Interviewer: The target is bacterial carbon monoxide dehydrogenase, with this sequence: MLIAETFSIPTSINTLYNFFLDAEKVGRCIPGCESVKVVGENEYDSIIKAKVGIISTKFKVRTLIEETVPNRLIRTVGHGREKRNLGQFKQKTVIKLKSLSENETEVFYQSEVSIVGRLATFGDRIIKSKAKTMGKEFADSVKAKINNIDQ

The starting binder is: HVSEEQEEENQREGSKYINFLRIMLEEFEKAEATPAMLKEMRESYRAAFREVLKIMREKHITGAQRRMMIRLLRALRREIKAKEAALAAQ

In silico complex, binder last:
């Protein structure tokens, strides 16, 4: 299933691109993220607390930065496992940047998300709604963190 | 006719889903009696009910597993009714 958001941030494209390459800063923008650990140059582990349907649980997620094009594109893939083996989580995320002016950058965020296993019982509607909410919260958190940096 | 290996796999899948229903029941029991939580509980119950019906149609599981799944679905429904009554008493 796909979610997408478009928003703008009053900062330069270079500043925003480097922000999105910083795994610890970006990880802190993910809703429910309790920890991020860099395990390699383009690779990090995270623990993400999430509610899927009525079930509140945690995922251990490994994320890889798969592709970058300076000041234009960041592509990631992630795979997570629910702590009780109720399911697996996969995501493919693309961030595209477009300069609107010297100090304003447009962000296009797209994520393909899937859950398999018993948690998939809740179906596409419930899971898509959750992913959509997380995408909006992610965008809001990025805006907040960038504003703090520029101050 | 189902192979011995397929029968063992069906039984493992049945046991895993029974465990999932037990975890869901624990979440139902902890749930607060609010309109928002009841909406979530009802949606989760309907989803579990549909999946159990699918399992029963498509997989050969034991009679004991069928009875346990039905028992757990009834327990989930009872928790919904208990929360509805608690909310109405407020």
């Amino acid at each position: 299933m796909l979610i997408a958001e478009t928003f703008s941030i009053p900062t330069s494209i270079n500043t925003l691109y480097n922000f999105f390459l910083d795994a610890e800063k970006v990880g802190r923008c993910i809703p429910g993220c309790e920890s991020v650990k860099v395990v390699g140059e383009n690779e990090y582990d995270s623990i993400i607390k999430a509610k899927v349907g009525i079930i509140s649980t945690k995922f251990k997620v490994r994320t890889l930065i798969e592709e970058t094009v300076p000041n234009r594109l960041i592509r990631t893939v992630g795979h997570g496992r629910e702590k009780r083996n109720l399911g697996q989580f996969k995501q493919k995320t693309v961030i595209k940047l477009k300069s609107l002016s010297e100090n304003e950058t447009e962000v296009f965020y797209q994520s393909e998300v899937s859950i398999v296993g018993r948690l998939a019982t809740f179906g596409d509607r419930i899971i898509k709604s959750k992913a959509k909410t997380m995408g909006k919260e992610f965008a809001d958190s990025v805006k907040a963190k960038i504003n703090n940096i520029d101050q | 006719h189902v192979s011995e290996e397929q029968e063992e796999e069906n039984q493992r899948e049945g046991s895993k889903y029974i465990n999932f229903l037990r975890i869901m029941l624990e979440e139902f029991e902890k749930a607060e009696a609010t309109p928002a939580m009841l909406k979530e509980m009802r949606e989760s119950y309907r989803a579990a009910f549909r999946e159990v019906l699918k399992i029963m149609r498509e997989k050969h599981i034991t009679g004991a597993q069928r009875r346990m799944m039905i028992r757990l679905l009834r327990a989930l429904r009872r928790e919904i009714k208990a929360k509805e009554a608690a909310l109405a008493a407020q």

Designer: All structures and outcomes here are computed predictions, untested by experiment.

Interviewer: Is predicted binding preserved, improved or reduced following Phe28→Met in the binder?

Designer: Improved, so this becomes the baseline. In helix 1, Phe28 rests against the target's Ile54. Methionine only grazes it, but the binder's Met24 now reaches Ile54 and Ile55, and Met41 reaches Ile54. The flexible side chain may let its neighbours settle closer.

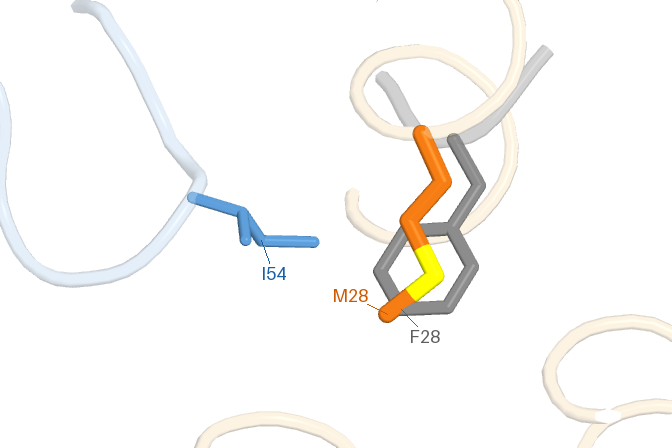
Phe28→Met beside Ile54, with the old side chain gray, the new one orange and target residues blue. Dashes in these pictures mark polar contacts in a single prediction; only those that persist from model to model count as bonds in the text.

Interviewer: Would Phe20→Leu, Ile23→Arg and Glu51→Gly be a gain or a loss?

Designer: A large predicted loss. Phe20, in helix 1, touches the target's Ile55, Leu86, Arg118, Leu119, Thr121 and Phe122; leucine keeps only Ile55, Arg118 and Phe122. Arg23 hydrogen-bonds to the target's Ser56 backbone but brings positive charge near its Arg84. Gly51 gives up a faint contact. Poorer packing and repulsion could both contribute.

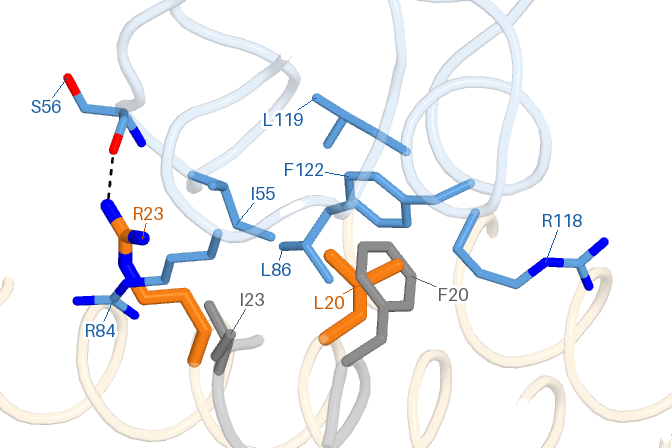
Phe20→Leu and Ile23→Arg, with target Ile55, Ser56, Arg84, Leu86, Arg118 and Phe122.

Interviewer: Does the Ala86→Glu variant gain or lose affinity?

Designer: Neither; predicted affinity is conserved, and the baseline stays. This helix 3 position makes no lasting target contact with either side chain.

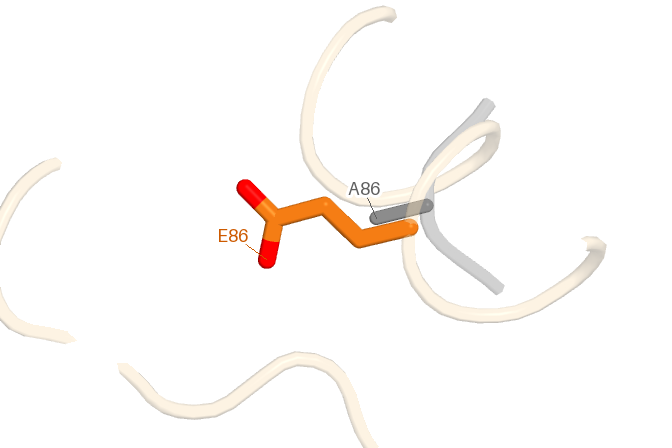
Ala86→Glu, with no target residue near enough to draw.

Interviewer: How does Lys16→Gly fare?

Designer: About equally in the prediction, so it is not kept. Lys16, in helix 1, lies against the target's Arg118, which glycine hardly reaches. That contact between like-charged residues seems worth little.

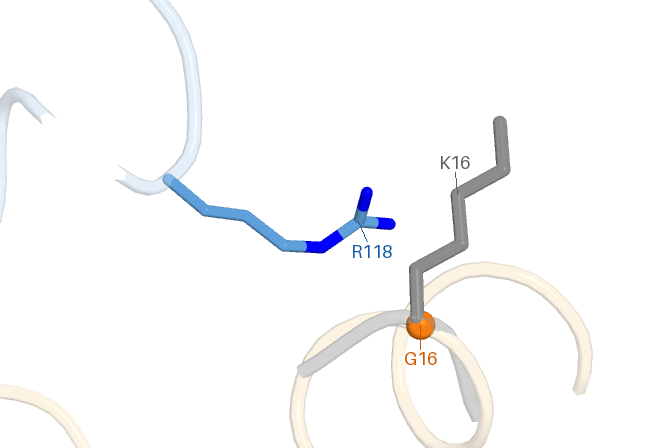
Lys16→Gly beside target Arg118.

Interviewer: What happens to binding with Phe20→Glu, Glu27→Gln and Glu43→Asp?

Designer: It is predicted to fall sharply. No reliable bound arrangement emerges, so new contacts cannot be read. Glu27 had lain against the target's Ile54 and Ile55, while Glu43 was peripheral. Putting a charge into Phe20's largely hydrophobic site is a plausible cause, though not isolated.

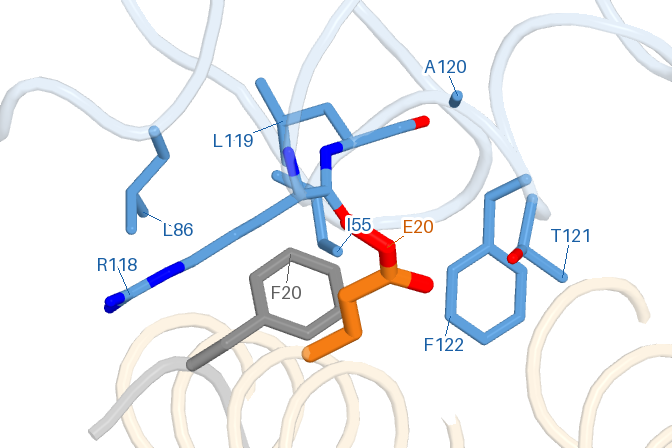
Phe20→Glu, with target Ile55, Leu86, Arg118, Leu119, Thr121 and Phe122.

Interviewer: Are Lys16→Glu, Ala47→Gln and Ala48→Lys a gain or a loss?

Designer: A large computed loss. Glu16 leaves the target's Arg118. In helix 2, Gln47 and Lys48 both hydrogen-bond to the target's Thr121, but the binder's Tyr17 loses its hold on that residue. The longer side chains may crowd a spot where alanines fitted.

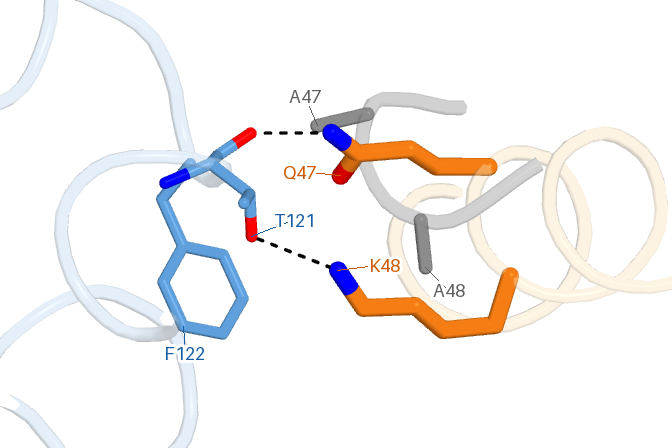
Ala47→Gln and Ala48→Lys near target Thr121 and Phe122.

Interviewer: Do Tyr17→Phe, Met28→Phe and Ser44→Gln gain or lose affinity?

Designer: They are expected to lose a great deal. Without its hydroxyl, residue 17 cannot hydrogen-bond to the target's Thr121. Gln44 keeps serine's contact with the target's Ile54 but loses Phe122, and Phe28 undoes the earlier gain. New salt bridges elsewhere apparently cannot compensate.

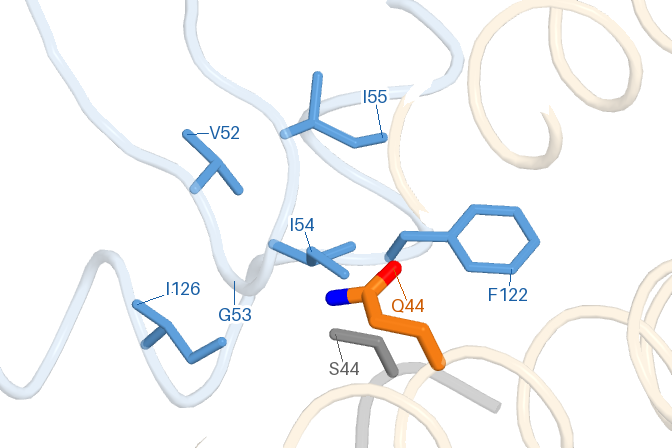
Ser44→Gln among target residues including Ile54, Ile55 and Phe122.

Interviewer: How about Lys16→Ile, Ala47→Leu and Ala48→Gly?

Designer: That variant is predicted to fare far worse. Ile16 only brushes the target's Arg118. Leu47 and Gly48 shift from the target's Thr121 toward Phe122, and the binder's Tyr17 and Phe20 lose Thr121 too. Leucine's bulk may displace the helix, and glycine may destabilize it.

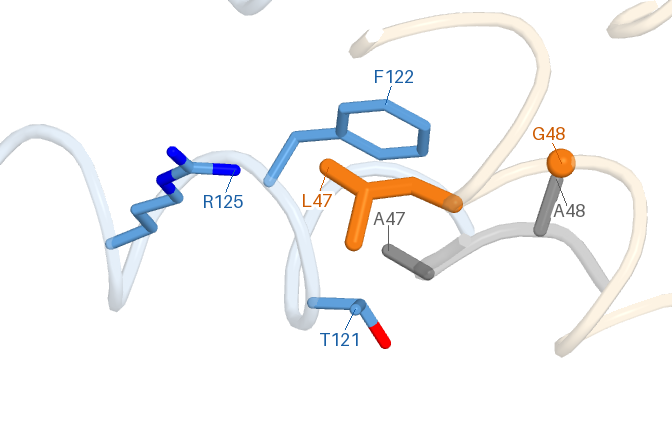
Ala47→Leu and Ala48→Gly near target Thr121, Phe122 and Arg125.

Interviewer: Is binding preserved, improved or reduced following Glu27→Asp, Glu43→Gly and Ala47→Val?

Designer: Preserved, by prediction, and the baseline stays. Asp27 trades packing for a hydrogen bond to the target's Ser56 backbone and a salt bridge with its Arg84. Gly43 makes no contact, Val47 moves to the target's Phe122, and several Thr121 contacts disappear. Gains and losses may cancel.

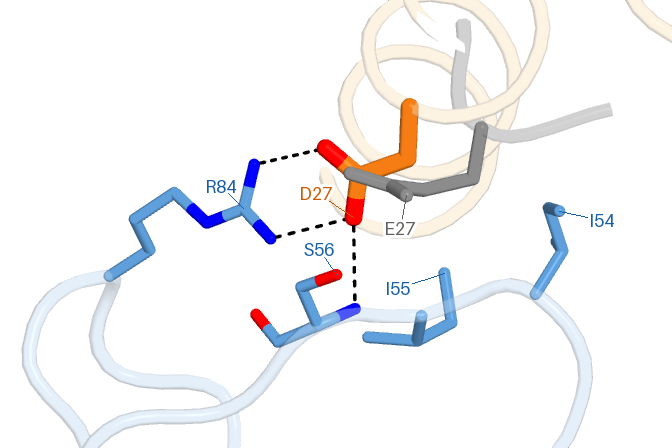
Glu27→Asp with target Ile54, Ile55, Ser56 and Arg84.

Interviewer: Would Glu27→Ile, Met41→Leu and Glu51→Thr be a gain or a loss?

Designer: A large predicted loss, with no dependable placement of the binder. Glu27 and Met41 both touched the target's Ile54, so two of its partners change together, but the contacts cannot identify the cause.

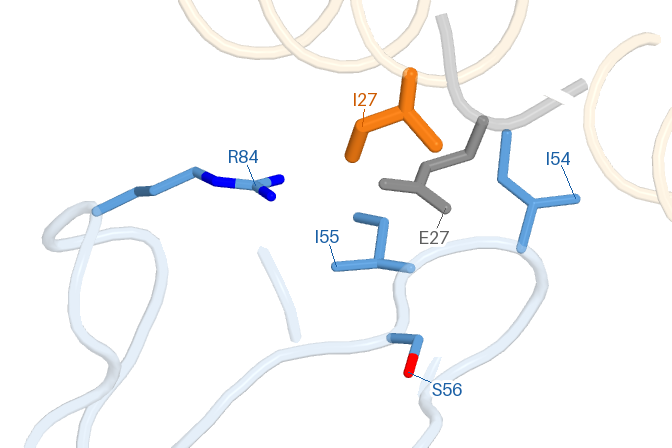
Glu27→Ile with target Ile54, Ile55, Ser56 and Arg84.

Interviewer: Does the variant with Tyr17→Asp, Glu27→Asp and Met37→Glu gain or lose affinity?

Designer: It gains predicted affinity and becomes the baseline. Asp17 exchanges tyrosine's hydrogen bond to the target's Thr121 for a salt bridge with Arg118. Asp27 again engages the target's Ser56 backbone and Arg84, while Glu37, in helix 2, turns a faint contact with its Lys51 into a salt bridge. Complementing these positive charges probably helps, though the credit is shared.

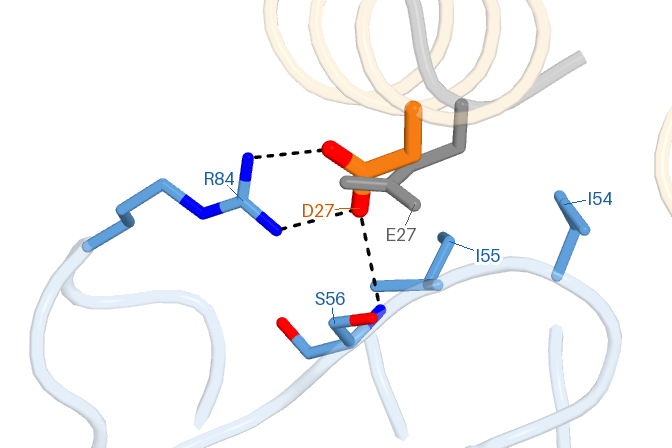
Glu27→Asp beside target Ile54, Ile55, Ser56 and Arg84.

Interviewer: How does the combination of Asn19→Phe, Ile23→Val and Glu40→Val fare?

Designer: Far worse in the prediction. Phe19 adds a contact with the target's Leu86, but the shorter Val23 largely loses Arg84 and Leu86. Val40 stays against the target's Gly53 and Ile54 while giving up glutamate's salt bridge with Lys51. Thinner packing at position 23 may matter.

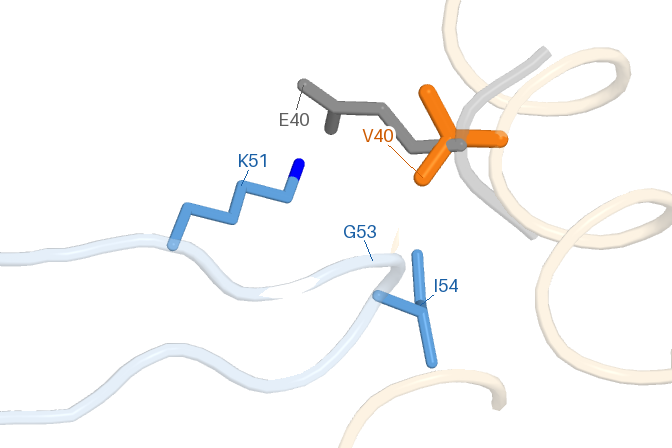
Glu40→Val with target Lys51, Gly53 and Ile54.

Interviewer: What do Ala31→Gly, Glu43→Thr and Ala47→Ser do to binding?

Designer: Predicted binding is preserved, and none is kept. Gly31, in a loop, lets go of the target's Ile54, Thr43 retains Ile126, and Ser47 hydrogen-bonds to the Phe122 backbone. These positions seem to tolerate small side chains.

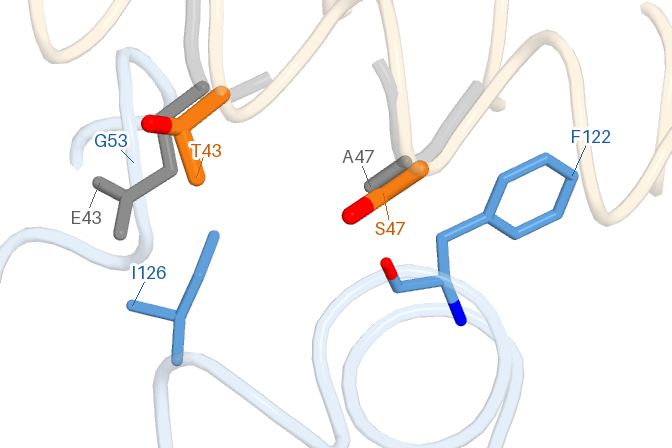
Glu43→Thr and Ala47→Ser with target Gly53, Phe122 and Ile126.

Interviewer: Are Glu40→Val, Glu51→Phe and Leu76→Met a gain or a loss?

Designer: A predicted gain, and the new baseline. Val40 again sacrifices its salt bridge, so that bridge appears dispensable. Residue 51, in helix 2, moves from the target's Thr121 and Phe122 to Arg118 and Thr121, where an aromatic ring suits arginine's flat end. The binder's Phe20, Ile23 and Met24 gain contacts, though Asp27 loses its salt bridge. Met76 stays off the interface. Phe51 is a plausible contributor, but is not tested alone.

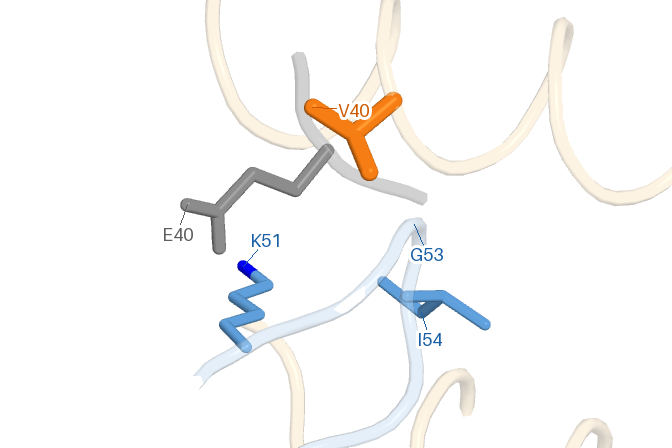
Glu40→Val beside target Lys51, Gly53 and Ile54.

Interviewer: Do Lys16→Asn, Met24→Pro and Asp27→Glu gain or lose affinity?

Designer: They lose predicted affinity. Asn16 scarcely meets the target's Arg118, Pro24 loses Ile54, and Glu27 loses the hydrogen bond to Ser56. Proline may also distort helix 1, since it cannot donate a backbone hydrogen bond.

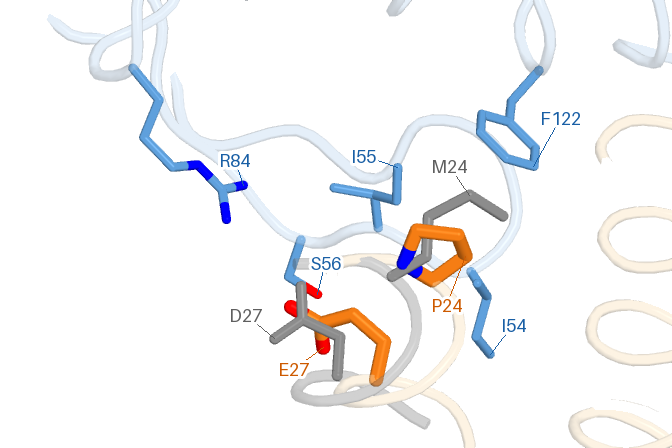
Asp27→Glu and Met24→Pro with target Ile54, Ile55, Ser56, Arg84 and Phe122.

Interviewer: How does the variant with Glu13→Arg, Asp17→Trp and Val40→Gly fare?

Designer: Far worse, as modelled. Both salt bridges to the target's Arg118 vanish, although Trp17 lies against it. Gly40 swaps side-chain packing for a backbone hydrogen bond with the target's Ile54, and the binder's Phe20, Ile23 and Met24 all shed contacts. Lost charge pairing and looser packing probably both count.

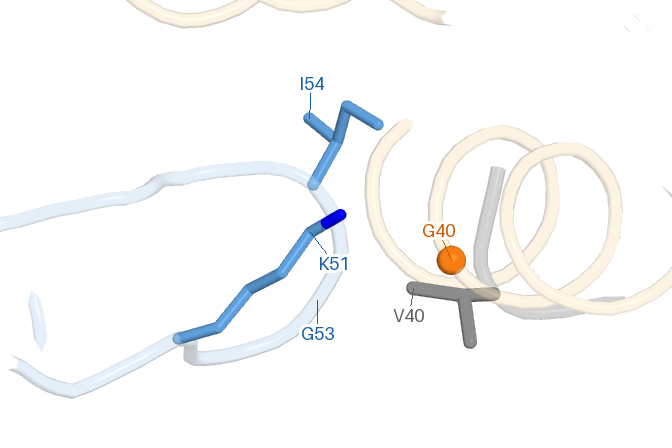
Val40→Gly with target Lys51, Gly53 and Ile54.

Interviewer: Is binding preserved, improved or reduced following Glu13→Asp, Lys16→Asn and Val40→Met?

Designer: It is predicted to be preserved, so the baseline stands. Asp13 keeps the salt bridge to the target's Arg118, and Met40 covers Gly53 and Ile54 as valine does. Asn16's weakened contact appears tolerable, which suggests its earlier loss owed more to positions 24 and 27.

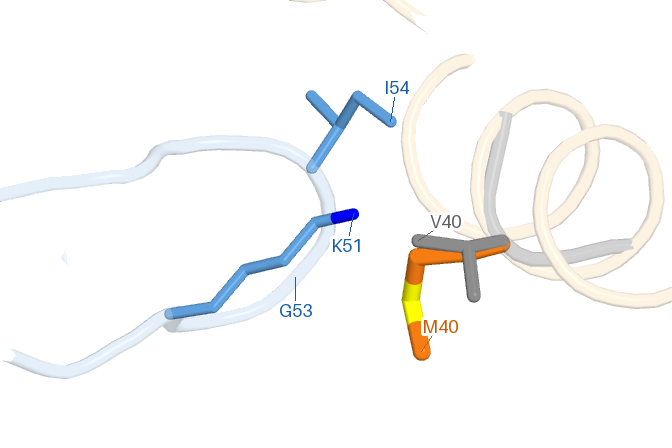
Val40→Met with target Lys51, Gly53 and Ile54.

Interviewer: Would Glu13→Gln, Lys16→Asp and Phe20→His be a gain or a loss?

Designer: A large predicted loss. Gln13 replaces a salt bridge to the target's Arg118 with a backbone hydrogen bond, and Asp16 makes little contact. His20 hydrogen-bonds to the target's Arg118 backbone and Thr121 but abandons Ile55, Leu86 and Phe122. Polar bonds seem a poor exchange for that hydrophobic packing.

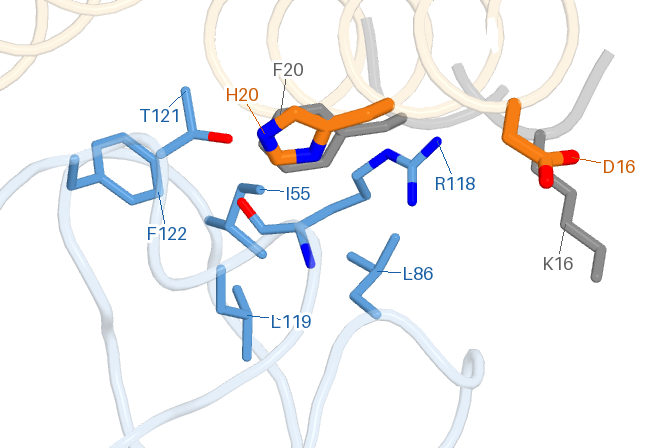
Phe20→His and Lys16→Asp with target Ile55, Leu86, Arg118, Leu119, Thr121 and Phe122.

Interviewer: Which design is best overall?

Designer: The one carrying Tyr17→Asp, Glu27→Asp, Phe28→Met, Met37→Glu, Glu40→Val, Glu51→Phe and Leu76→Met. It is predicted to bind far better than the start, with a confidently modelled interface: HVSEEQEEENQREGSKDINFLRIMLEDMEKAEATPAELKVMRESYRAAFRFVLKIMREKHITGAQRRMMIRLLRAMRREIKAKEAALAAQ

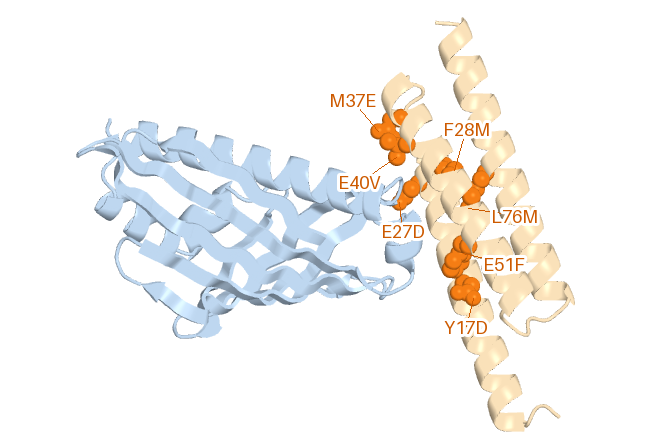
The final complex, with the target pale blue, the binder pale orange and side chains that differ from the start as orange spheres.

Interviewer: What does this target want from a binder?

Designer: The predictions favor a hydrophobic centre ringed by acidic residues. The binder's Phe20 spans the target's Ile55, Leu86 and Phe122, supported by Ile23 and Met24. Met28, Met41 and valine or methionine at 40 surround the target's Ile54, and Phe51 covers its Arg118 and Thr121.

At the rim, they favor acids at binder positions 13 and 17 for the target's Arg118, Glu37 for its Lys51, and Asp27 for its Ser56 backbone. Small side chains suit binder positions 44 and 47, while 16 and 86 look permissive.

They argue against replacing Phe20, shrinking Ile23, putting proline in helix 1, crowding positions 44, 47 and 48, or adding positive charge near the target's arginines. Most of those warnings come from combined substitutions, so the share of each remains uncertain.